Interviewer: Our starting design is a nanobody against a carrier domain-containing protein.

Target sequence: MGLDTVELVICIEKEFAIHIADQDAAQIFTVGQLCAYIELCQFTAHGFAVASQDSIYRRVVQILVGEFGIPAKKINRSARFIDDLGLD

Starting nanobody: EVQLVESGGGLVQTGGSLRLSCTASGSISSFVSMGWYRQVPGTQYELVAGILDTGLAVYEDSVKGRFTISRDNAKNTLYLQMNSLKPEDTGMYYCAGRQRDYDPRSWGQGTQVTVSS

Co-folded model of the target and the binder:
């Protein structure tokens, strides 16, 4: 069970102007994987990466902290959405 | 540092197929993402297909249904199966990847794909 919180997926899609199919979201398990996926999607949508990886990571953290109340200290690129951050 | 070497390019007719391979000097299982990029001289690189360490793949719209990216961690090899090739697929194809999402990409030296009409 990967990134399957509907509210989180919607926040990410709006923030980065991408579409995340349900089957893709189910295969994204860590914050770092989400950031890599976002970059690849921006390449396919725009022909280049619009945002740097640091910018992508910081914006994902802002969503997790701001919209989902996750303590910033629990968030790192290896953090698993379900097992480490408690999102399900 | 992991080194990437592409092979499998060549000259092929429209409608033909090619399979590109990208062999790594070390383990590709540690890469969070890998991908195939292409460039026609004088243009920007474009991502053709990318794949996460989970096996999740994304494709440029123009290649969806024709190209398939895959990886074999045991062989340290990334593949791109290219079917129904068109002249606009002509270009230099590069394998690239990164171990962590914030690392610079490691790039291969490229393999030429030429599709004749």
């Amino acid at each position: 069970m990967g990134l399957d919180t509907v509210e989180l997926v919607i926040c990410i899609e709006k923030e980065f102007a991408i579409h995340i199919a349900d089957q893709d979201a189910a295969q994204i398990f860590t914050v770092g994987q989400l950031c890599a996926y976002i970059e690849l999607c921006q390449f396919t949508a725009h022909g280049f990466a619009v945002a740097s990886q640091d910018s992508i990571y910081r914006r994902v953290v802002q969503i997790l902290v701001g919209e989902f109340g996750i303590p910033a200290k629990k968030i790192n690129r290896s953090a698993r959405f379900i097992d480490d951050l408690g999102l399900d | 540092e992991v080194q990437l070497v592409e092979s499998g390019g060549g000259l092929v007719q429209t409608g033909g197929s090619l399979r590109l391979s990208c062999t790594a000097s070390g383990s590709i299982s540690s890469f969070v993402s890998m991908g195939w990029y292409r460039q026609v001289p004088g243009t920007q690189y474009e991502l053709v297909a990318g794949i996460l360490d989970t096996g999740l793949a994304v494709y440029e719209d123009s290649v969806k249904g024709r190209f398939t990216i895959s990886r074999d961690n045991a062989k340290n090899t990334l593949y791109l199966q290219m079917n129904s090739l068109k002249p606009e697929d002509t270009g230099m194809y590069y394998c690239a990847g990164r171990q962590r999402d914030y690392d610079p990409r490691s790039w291969g030296q490229g393999t030429q794909v030429t599709v004749s009409s």

How does it sit?

Designer: It lies across a mostly helical face. All structures and binding effects here are computed predictions, not measurements. Numbering runs sequentially along each chain, without an antibody scheme.

The binder's CDR2 residues Leu52, Leu56 and Val58 cover a patch around target Ala36, Tyr37 and Leu40, while its framework Tyr37 and Leu47 meet target Phe43. Binder Asp53 hydrogen-bonds to target Gln33, and Thr54 to the backbone of target Gln27. In CDR3, Arg98 and Arg105 form salt bridges with target Glu39, and Asp101 with target Arg77. Every replacement is in the binder, and each design is compared with the parent sequence, the best so far.

Interviewer: What does p.Leu52Phe/p.Leu56Val do in CDR2?

Designer: The modelled interface deteriorates sharply, and no reliable pose emerges. In the parent sequence, Leu52 rests on target Ala36 and Tyr37, and Leu56 on target Asp24, Gln27, Ile28 and Tyr37. The new side chains stay hydrophobic, so shape may be the problem.

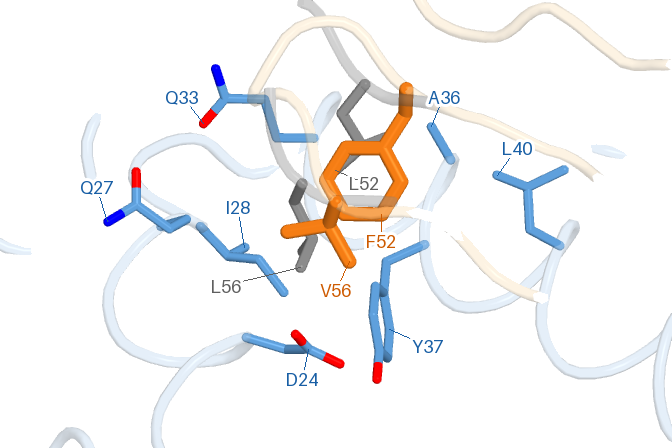
Close-up of p.Leu52Phe/p.Leu56Val near target Ile28, Ala36 and Tyr37, with old side chains gray, new ones orange and target residues blue. The close-ups each come from a single predicted structure, whose polar contacts are dashed; the text goes by what most predictions agree on, which may be fewer bonds.

Interviewer: And p.Ser30Asn/p.Val32Tyr/p.Arg98Ser/p.Arg105Leu, across CDR1 and CDR3?

Designer: Computed binding goes down. Binder position 30 makes no lasting contact either way, and Tyr32 trades valine's contact with target Ala36 for Gly32 and Arg77. Both salt bridges to target Glu39 disappear, a plausible cost, though no replacement is isolated.

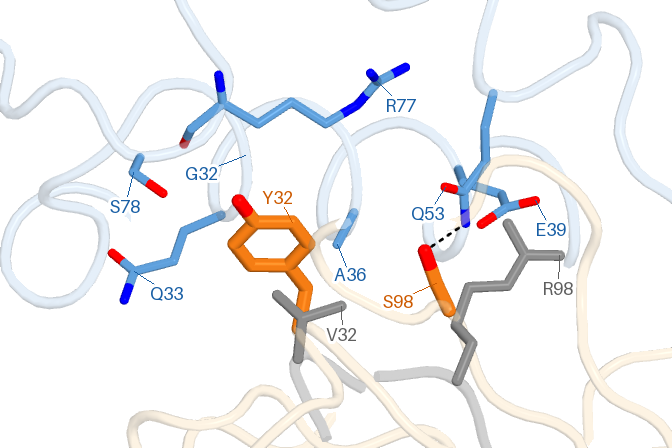
Close-up of p.Val32Tyr/p.Arg98Ser with target Gly32, Ala36, Glu39 and Arg77.

Interviewer: What about p.Asp53Leu/p.Asp101Leu?

Designer: Computed binding goes down steeply, leaving the placement uncertain. Leucine can supply neither the hydrogen bond to target Gln33 nor the salt bridge to target Arg77, and either loss could matter.

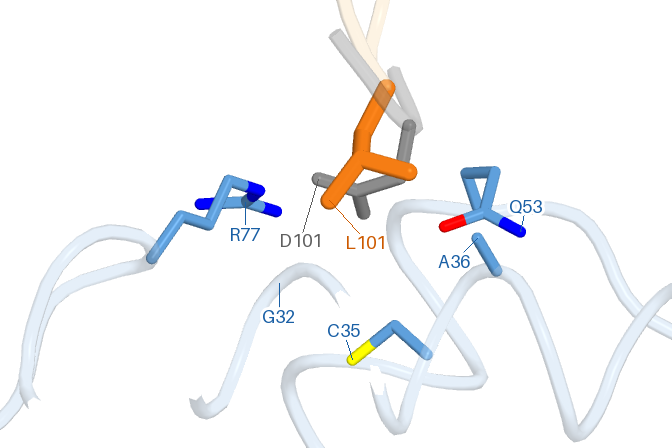
Close-up of p.Asp101Leu with target Cys35, Gln53 and Arg77.

Interviewer: How does p.Val32Gln/p.Leu56Tyr/p.Asp101Leu/p.Arg105Met fare?

Designer: The modelled interface deteriorates badly, without a trustworthy pose. The design removes charges that pair with target Arg77 and Glu39, and puts larger, more polar groups where valine and leucine meet target Ala36 and Ile28. The effects cannot be separated.

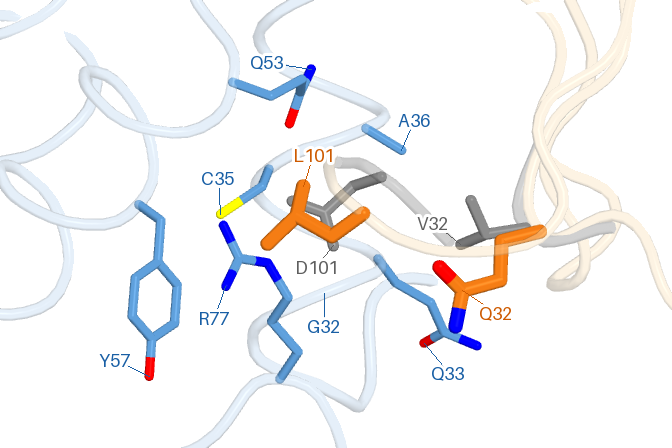
Close-up of p.Val32Gln/p.Asp101Leu, laid onto the earlier design's pose, with target Ala36, Gln53 and Arg77.

Interviewer: Suppose two CDR2 leucines become aromatic, with p.Leu52Tyr/p.Leu56Phe?

Designer: Computed binding goes far down, and the nanobody has no convincing placement. Both leucines lie against target Tyr37, where broad, rigid rings may fit poorly.

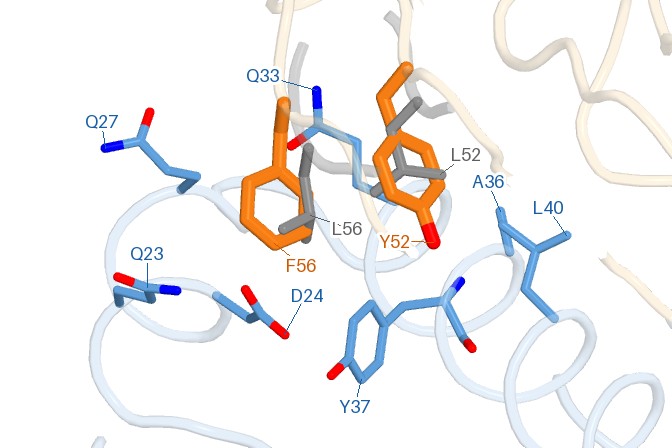
Close-up of p.Leu52Tyr/p.Leu56Phe with target Gln27, Ala36 and Tyr37.

Interviewer: What happens with p.Arg100Tyr in CDR3?

Designer: The modelled interface improves. The arginine has no steady partner, whereas tyrosine lies against target Gly32 and Arg77 and hydrogen-bonds to target Gln33. A ring with a polar tip seems to suit this spot, even though binder Asp101 loses its salt bridge and Asp103 comes near the like-charged target Asp54. This becomes the parent sequence.

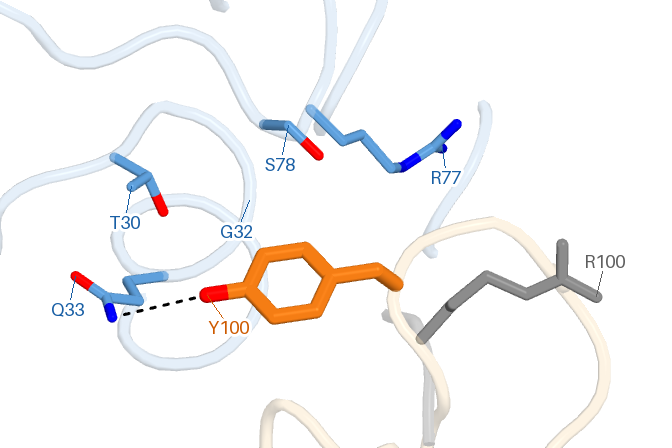
Close-up of p.Arg100Tyr with target Gly32, Gln33 and Arg77.

Interviewer: Then p.Ser33Gly/p.Leu56Tyr/p.Tyr59Asn/p.Tyr100Leu, spanning all three loops?

Designer: There is a large drop in computed binding, and the pose shifts. Binder positions 33 in CDR1 and 59 in CDR2 contribute little contact before or after. Tyr56 hydrogen-bonds to target Asp24 but leaves Ile28 and Tyr37, while Leu100 keeps only target Arg77. Binder Thr54 also loses its backbone hydrogen bond, so the damage looks widespread.

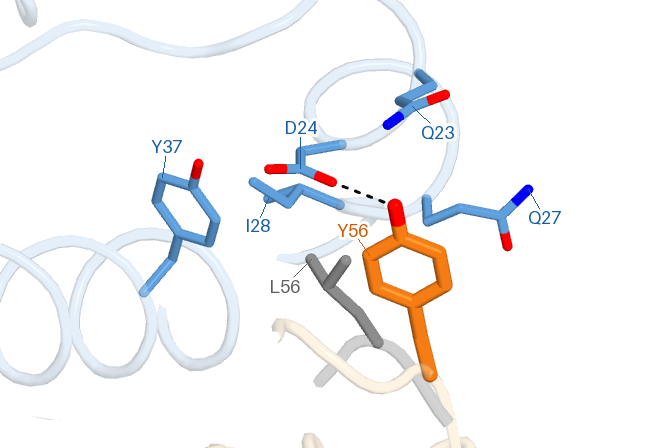
Close-up of p.Leu56Tyr with target Asp24, Gln27, Ile28 and Tyr37.

Interviewer: And p.Ile51Trp/p.Leu56Asp/p.Tyr100Leu/p.Asp103Glu?

Designer: The modelled interface deteriorates severely, with no dependable pose. CDR2's Ile51, which only grazes target Leu40, becomes bulky, and position 56 turns acidic beside target Asp24. Position 100 loses its hydroxyl, and 103 keeps a charge that may repel target Asp54. Any could contribute.

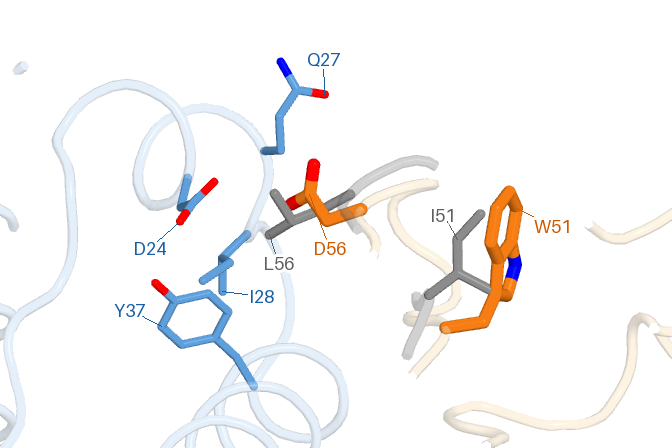
Close-up of p.Ile51Trp/p.Leu56Asp with target Asp24, Ile28 and Tyr37.

Interviewer: What comes of p.Leu52Met/p.Asp53His/p.Val58Tyr/p.Tyr100Glu?

Designer: Computed binding goes down heavily, and the pose is unresolved. This changes both binder residues that hydrogen-bond to target Gln33, along with two that cover target Tyr37, so no single cause stands out.

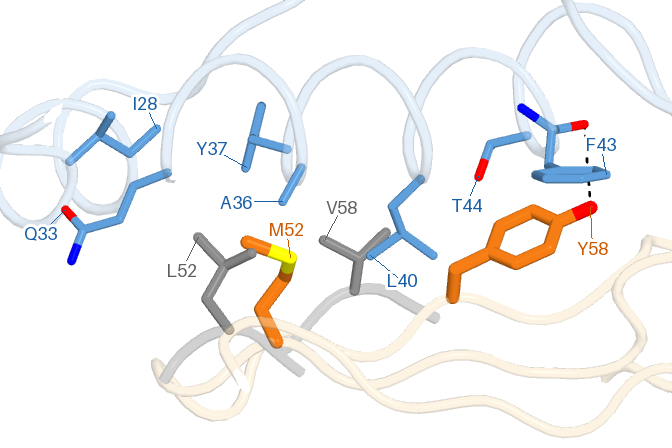
Close-up of p.Leu52Met/p.Val58Tyr with target Ala36, Tyr37 and Leu40.

Interviewer: How about p.Ser33Trp/p.Arg105Gln?

Designer: The modelled interface deteriorates. Where serine just brushes target Ala36, tryptophan spreads over Ala36, Glu39, Leu40 and Phe43 and hydrogen-bonds to Glu39. But binder Gln105 cannot keep the salt bridge, and Tyr100 loses its hold on target Gln33 and Arg77. Those losses may outweigh the added packing.

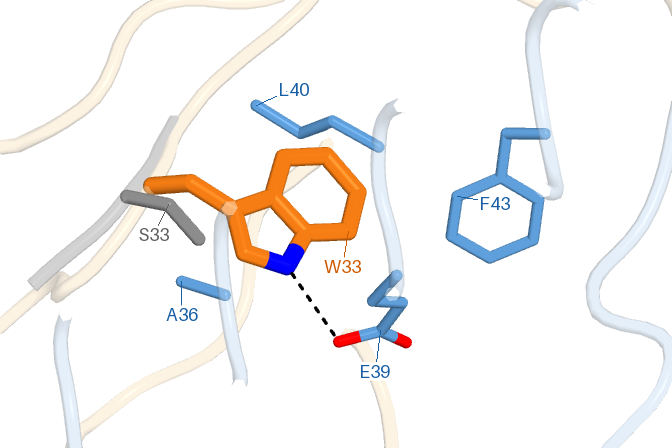
Close-up of p.Ser33Trp with target Ala36, Glu39, Leu40 and Phe43.

Interviewer: What does p.Leu56Gly/p.Val58Arg/p.Arg98Ser/p.Arg105Pro give?

Designer: A steep fall in computed binding, with no credible pose. Glycine removes the side chain covering target Ile28, arginine brings charge to the hydrophobic contact with target Tyr37 and Leu40, and both partners of target Glu39 are gone. Each is a possible cost.

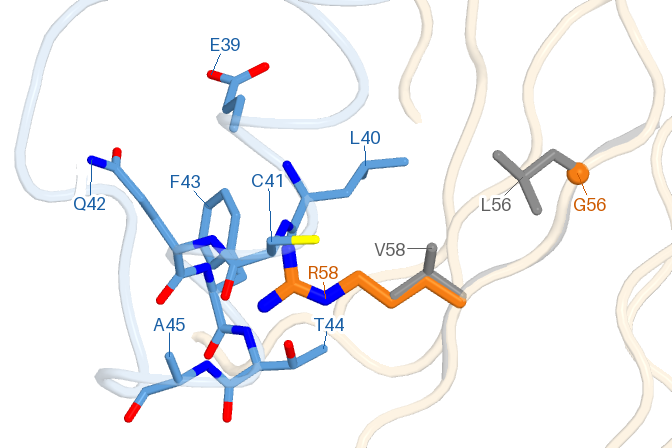
Close-up of p.Leu56Gly/p.Val58Arg, laid onto the earlier design's pose, with target Leu40, Phe43 and Thr44.

Interviewer: And p.Leu56Tyr by itself?

Designer: That alone makes the modelled interface deteriorate greatly. Tyrosine still touches target Asp24 and Tyr37 but loses Gln27 and Ile28. Nearby, binder Thr54 gives up its backbone hydrogen bond and its contact with target Phe29. I infer that leucine's particular shape helps seat the loop, consistent with smaller residues also appearing only in much poorer designs.

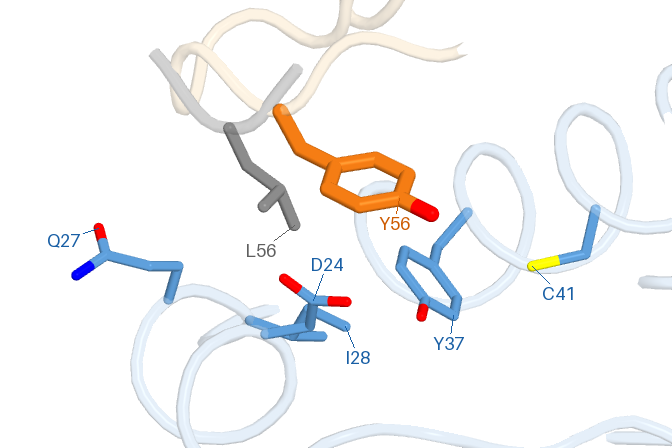
Close-up of p.Leu56Tyr with target Asp24, Gln27, Ile28 and Tyr37.

Interviewer: What about p.Asp53Asn/p.Tyr59Asn in CDR2?

Designer: Computed binding goes down. Binder Asn53 keeps the hydrogen bond to target Gln33, and position 59 still only skims target Thr44. Binder Tyr100 loses its own bond to Gln33, but the contacts do not show why.

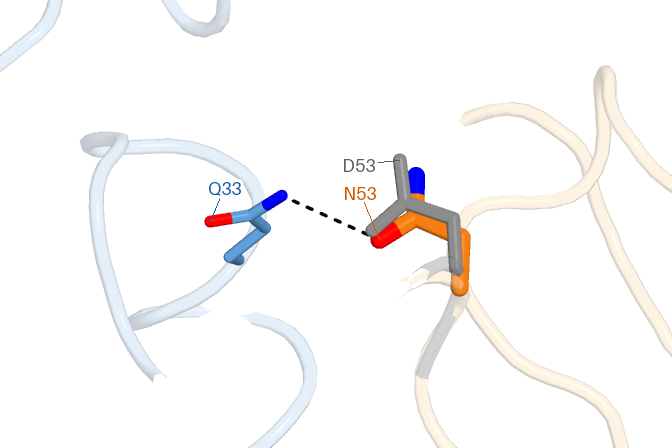
Close-up of p.Asp53Asn with target Gln33.

Interviewer: Where does p.Leu52Tyr/p.Tyr100Gly/p.Asp103Asn/p.Arg105Phe lead?

Designer: The modelled interface deteriorates drastically, and no pose can be trusted. Neutralizing binder Asp103 might ease repulsion from target Asp54, but the design also adds bulk beside target Ala36 and removes Tyr100's ring and Arg105's salt bridge.

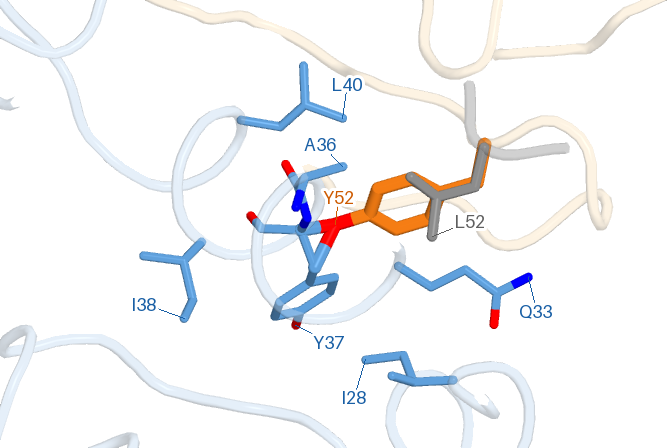
Close-up of p.Leu52Tyr with target Ala36, Tyr37 and Leu40.

Interviewer: And p.Arg98Leu/p.Asp103Asn in CDR3?

Designer: Computed binding goes up. Leucine gives up arginine's salt bridge to target Glu39 and rests on target Ala36 and Gln53, while binder Arg105 still pairs with Glu39. Asn103 has no steady contact, but the like-charge encounter with target Asp54 is gone, and binder Tyr102 settles against Asp54 and Arg77. Packing, reduced repulsion or both may help. Both replacements enter the parent sequence.

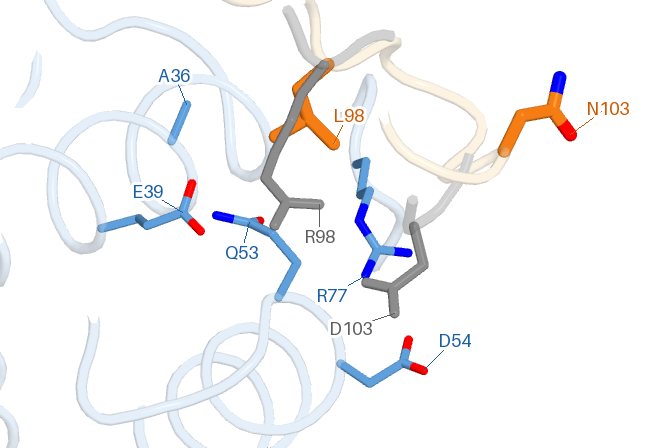
Close-up of p.Arg98Leu/p.Asp103Asn with target Ala36, Glu39, Gln53 and Asp54.

Interviewer: What does p.Leu52Ala do alone?

Designer: It sends computed binding far down. Leucine packs against target Ala36, whereas alanine merely grazes target Leu40. Binder Leu47 loses Leu40, and Thr54 again loses its backbone bond and target Phe29. Since larger residues here also accompany much poorer designs, leucine probably has the right shape to support CDR2.

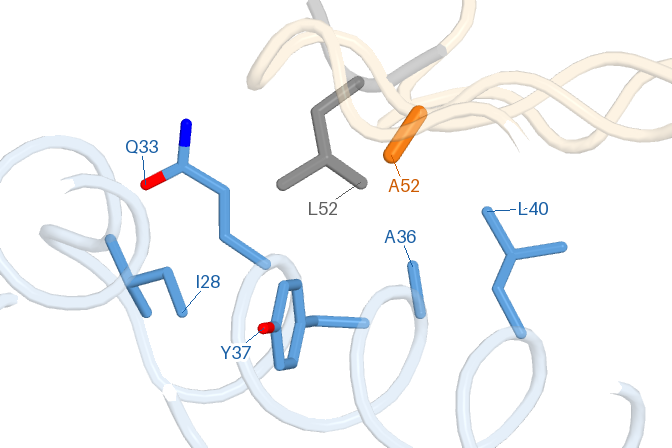
Close-up of p.Leu52Ala with target Ala36, Tyr37 and Leu40.

Interviewer: How does p.Ser33Asp/p.Tyr102Arg turn out?

Designer: The modelled interface deteriorates. Binder Asp33 gains packing on target Ala36 and Leu40, but Arg102 abandons tyrosine's contacts with target Asp54 and Arg77, perhaps repelled by the latter. Binder Val58 also loses target Leu40. The pairing leaves the cause open.

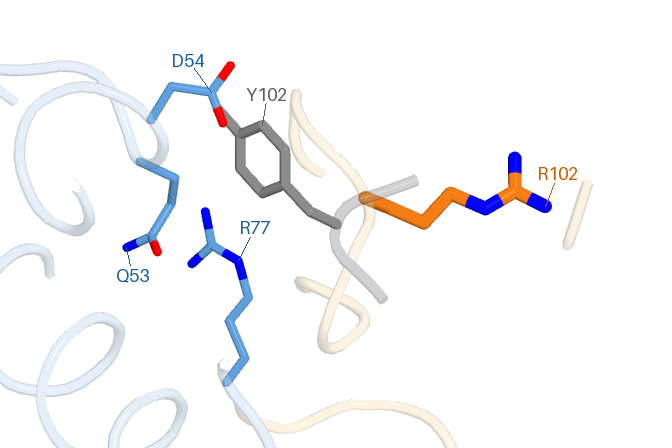
Close-up of p.Tyr102Arg with target Asp54 and Arg77.

Interviewer: And p.Thr54Ser in CDR2?

Designer: Computed binding is essentially unchanged. Serine keeps the hydrogen bond to target Gln27's backbone and the contact with target Phe29, suggesting that threonine's methyl is dispensable. The parent sequence keeps threonine.

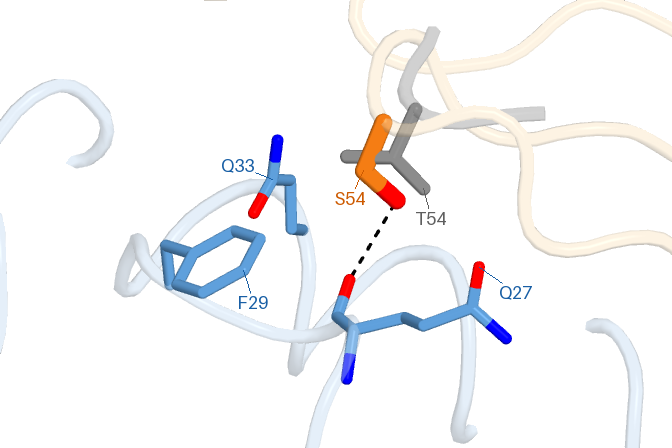
Close-up of p.Thr54Ser with target Gln27 and Phe29.

Interviewer: What about p.Ser33Glu/p.Thr54Ser/p.Tyr102Glu/p.Arg105Lys?

Designer: The modelled interface improves. Binder Glu33 reaches beyond serine to pack on target Ala36 and Leu40, although Leu52 loses Ala36. Glu102 replaces tyrosine's packing with a salt bridge to target Arg77. Ser54 preserves its contacts, and Lys105 keeps the bridge to target Glu39. The gains apparently outweigh the new like-charge encounters, Glu33 with target Glu39 and Glu102 with target Asp54, but no single replacement can be credited. All four carry forward.

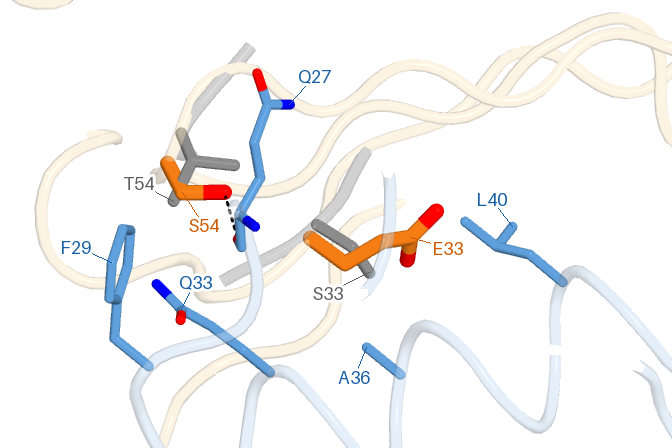
Close-up of p.Ser33Glu/p.Thr54Ser with target Gln27, Phe29, Ala36 and Leu40.

Interviewer: Which design is best overall?

Designer: That one, carrying p.Ser33Glu/p.Thr54Ser/p.Arg98Leu/p.Arg100Tyr/p.Tyr102Glu/p.Asp103Asn/p.Arg105Lys. Its computed binding is far above the starting design's, and its interface is predicted with confidence.

Final nanobody: EVQLVESGGGLVQTGGSLRLSCTASGSISSFVEMGWYRQVPGTQYELVAGILDSGLAVYEDSVKGRFTISRDNAKNTLYLQMNSLKPEDTGMYYCAGLQYDENPKSWGQGTQVTVSS

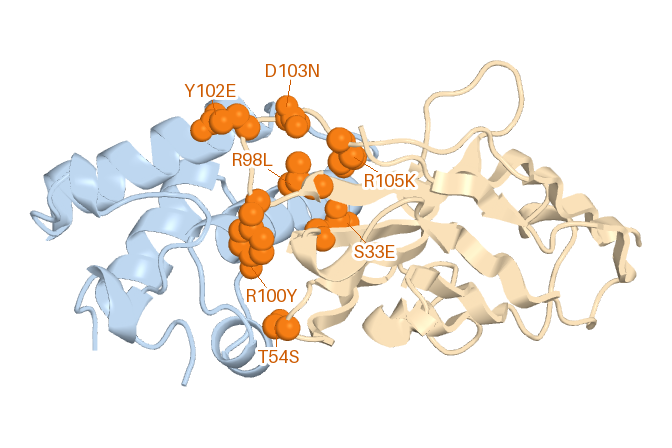
The whole final complex, with the target pale blue, the binder pale orange and side chains that differ from the start as orange spheres.

Interviewer: So what does this target want from a binder?

Designer: The predictions favor a closely fitted hydrophobic center: binder Leu56 and Val58 over target Ile28, Tyr37 and Leu40, with framework Tyr37 and Leu47 on target Phe43. They also favor leucine at binder position 52, though its direct packing fades in the final design. Around that center, they favor binder Asp53 and Tyr100 hydrogen-bonding to target Gln33, and serine or threonine at 54 for target Gln27's backbone.

With less certainty, because these replacements come in groups, they favor binder Glu33 over target Ala36 and Leu40, leucine at 98, a neutral residue at 103, an acid at 102 facing target Arg77, and lysine or arginine at 105 facing target Glu39.

They argue against resizing the binder's leucines at 52 and 56, disturbing the hydrogen bonds to target Gln33, or leaving target Glu39 without a positive partner. Added contact seems to help only when the rest of the interface stays seated.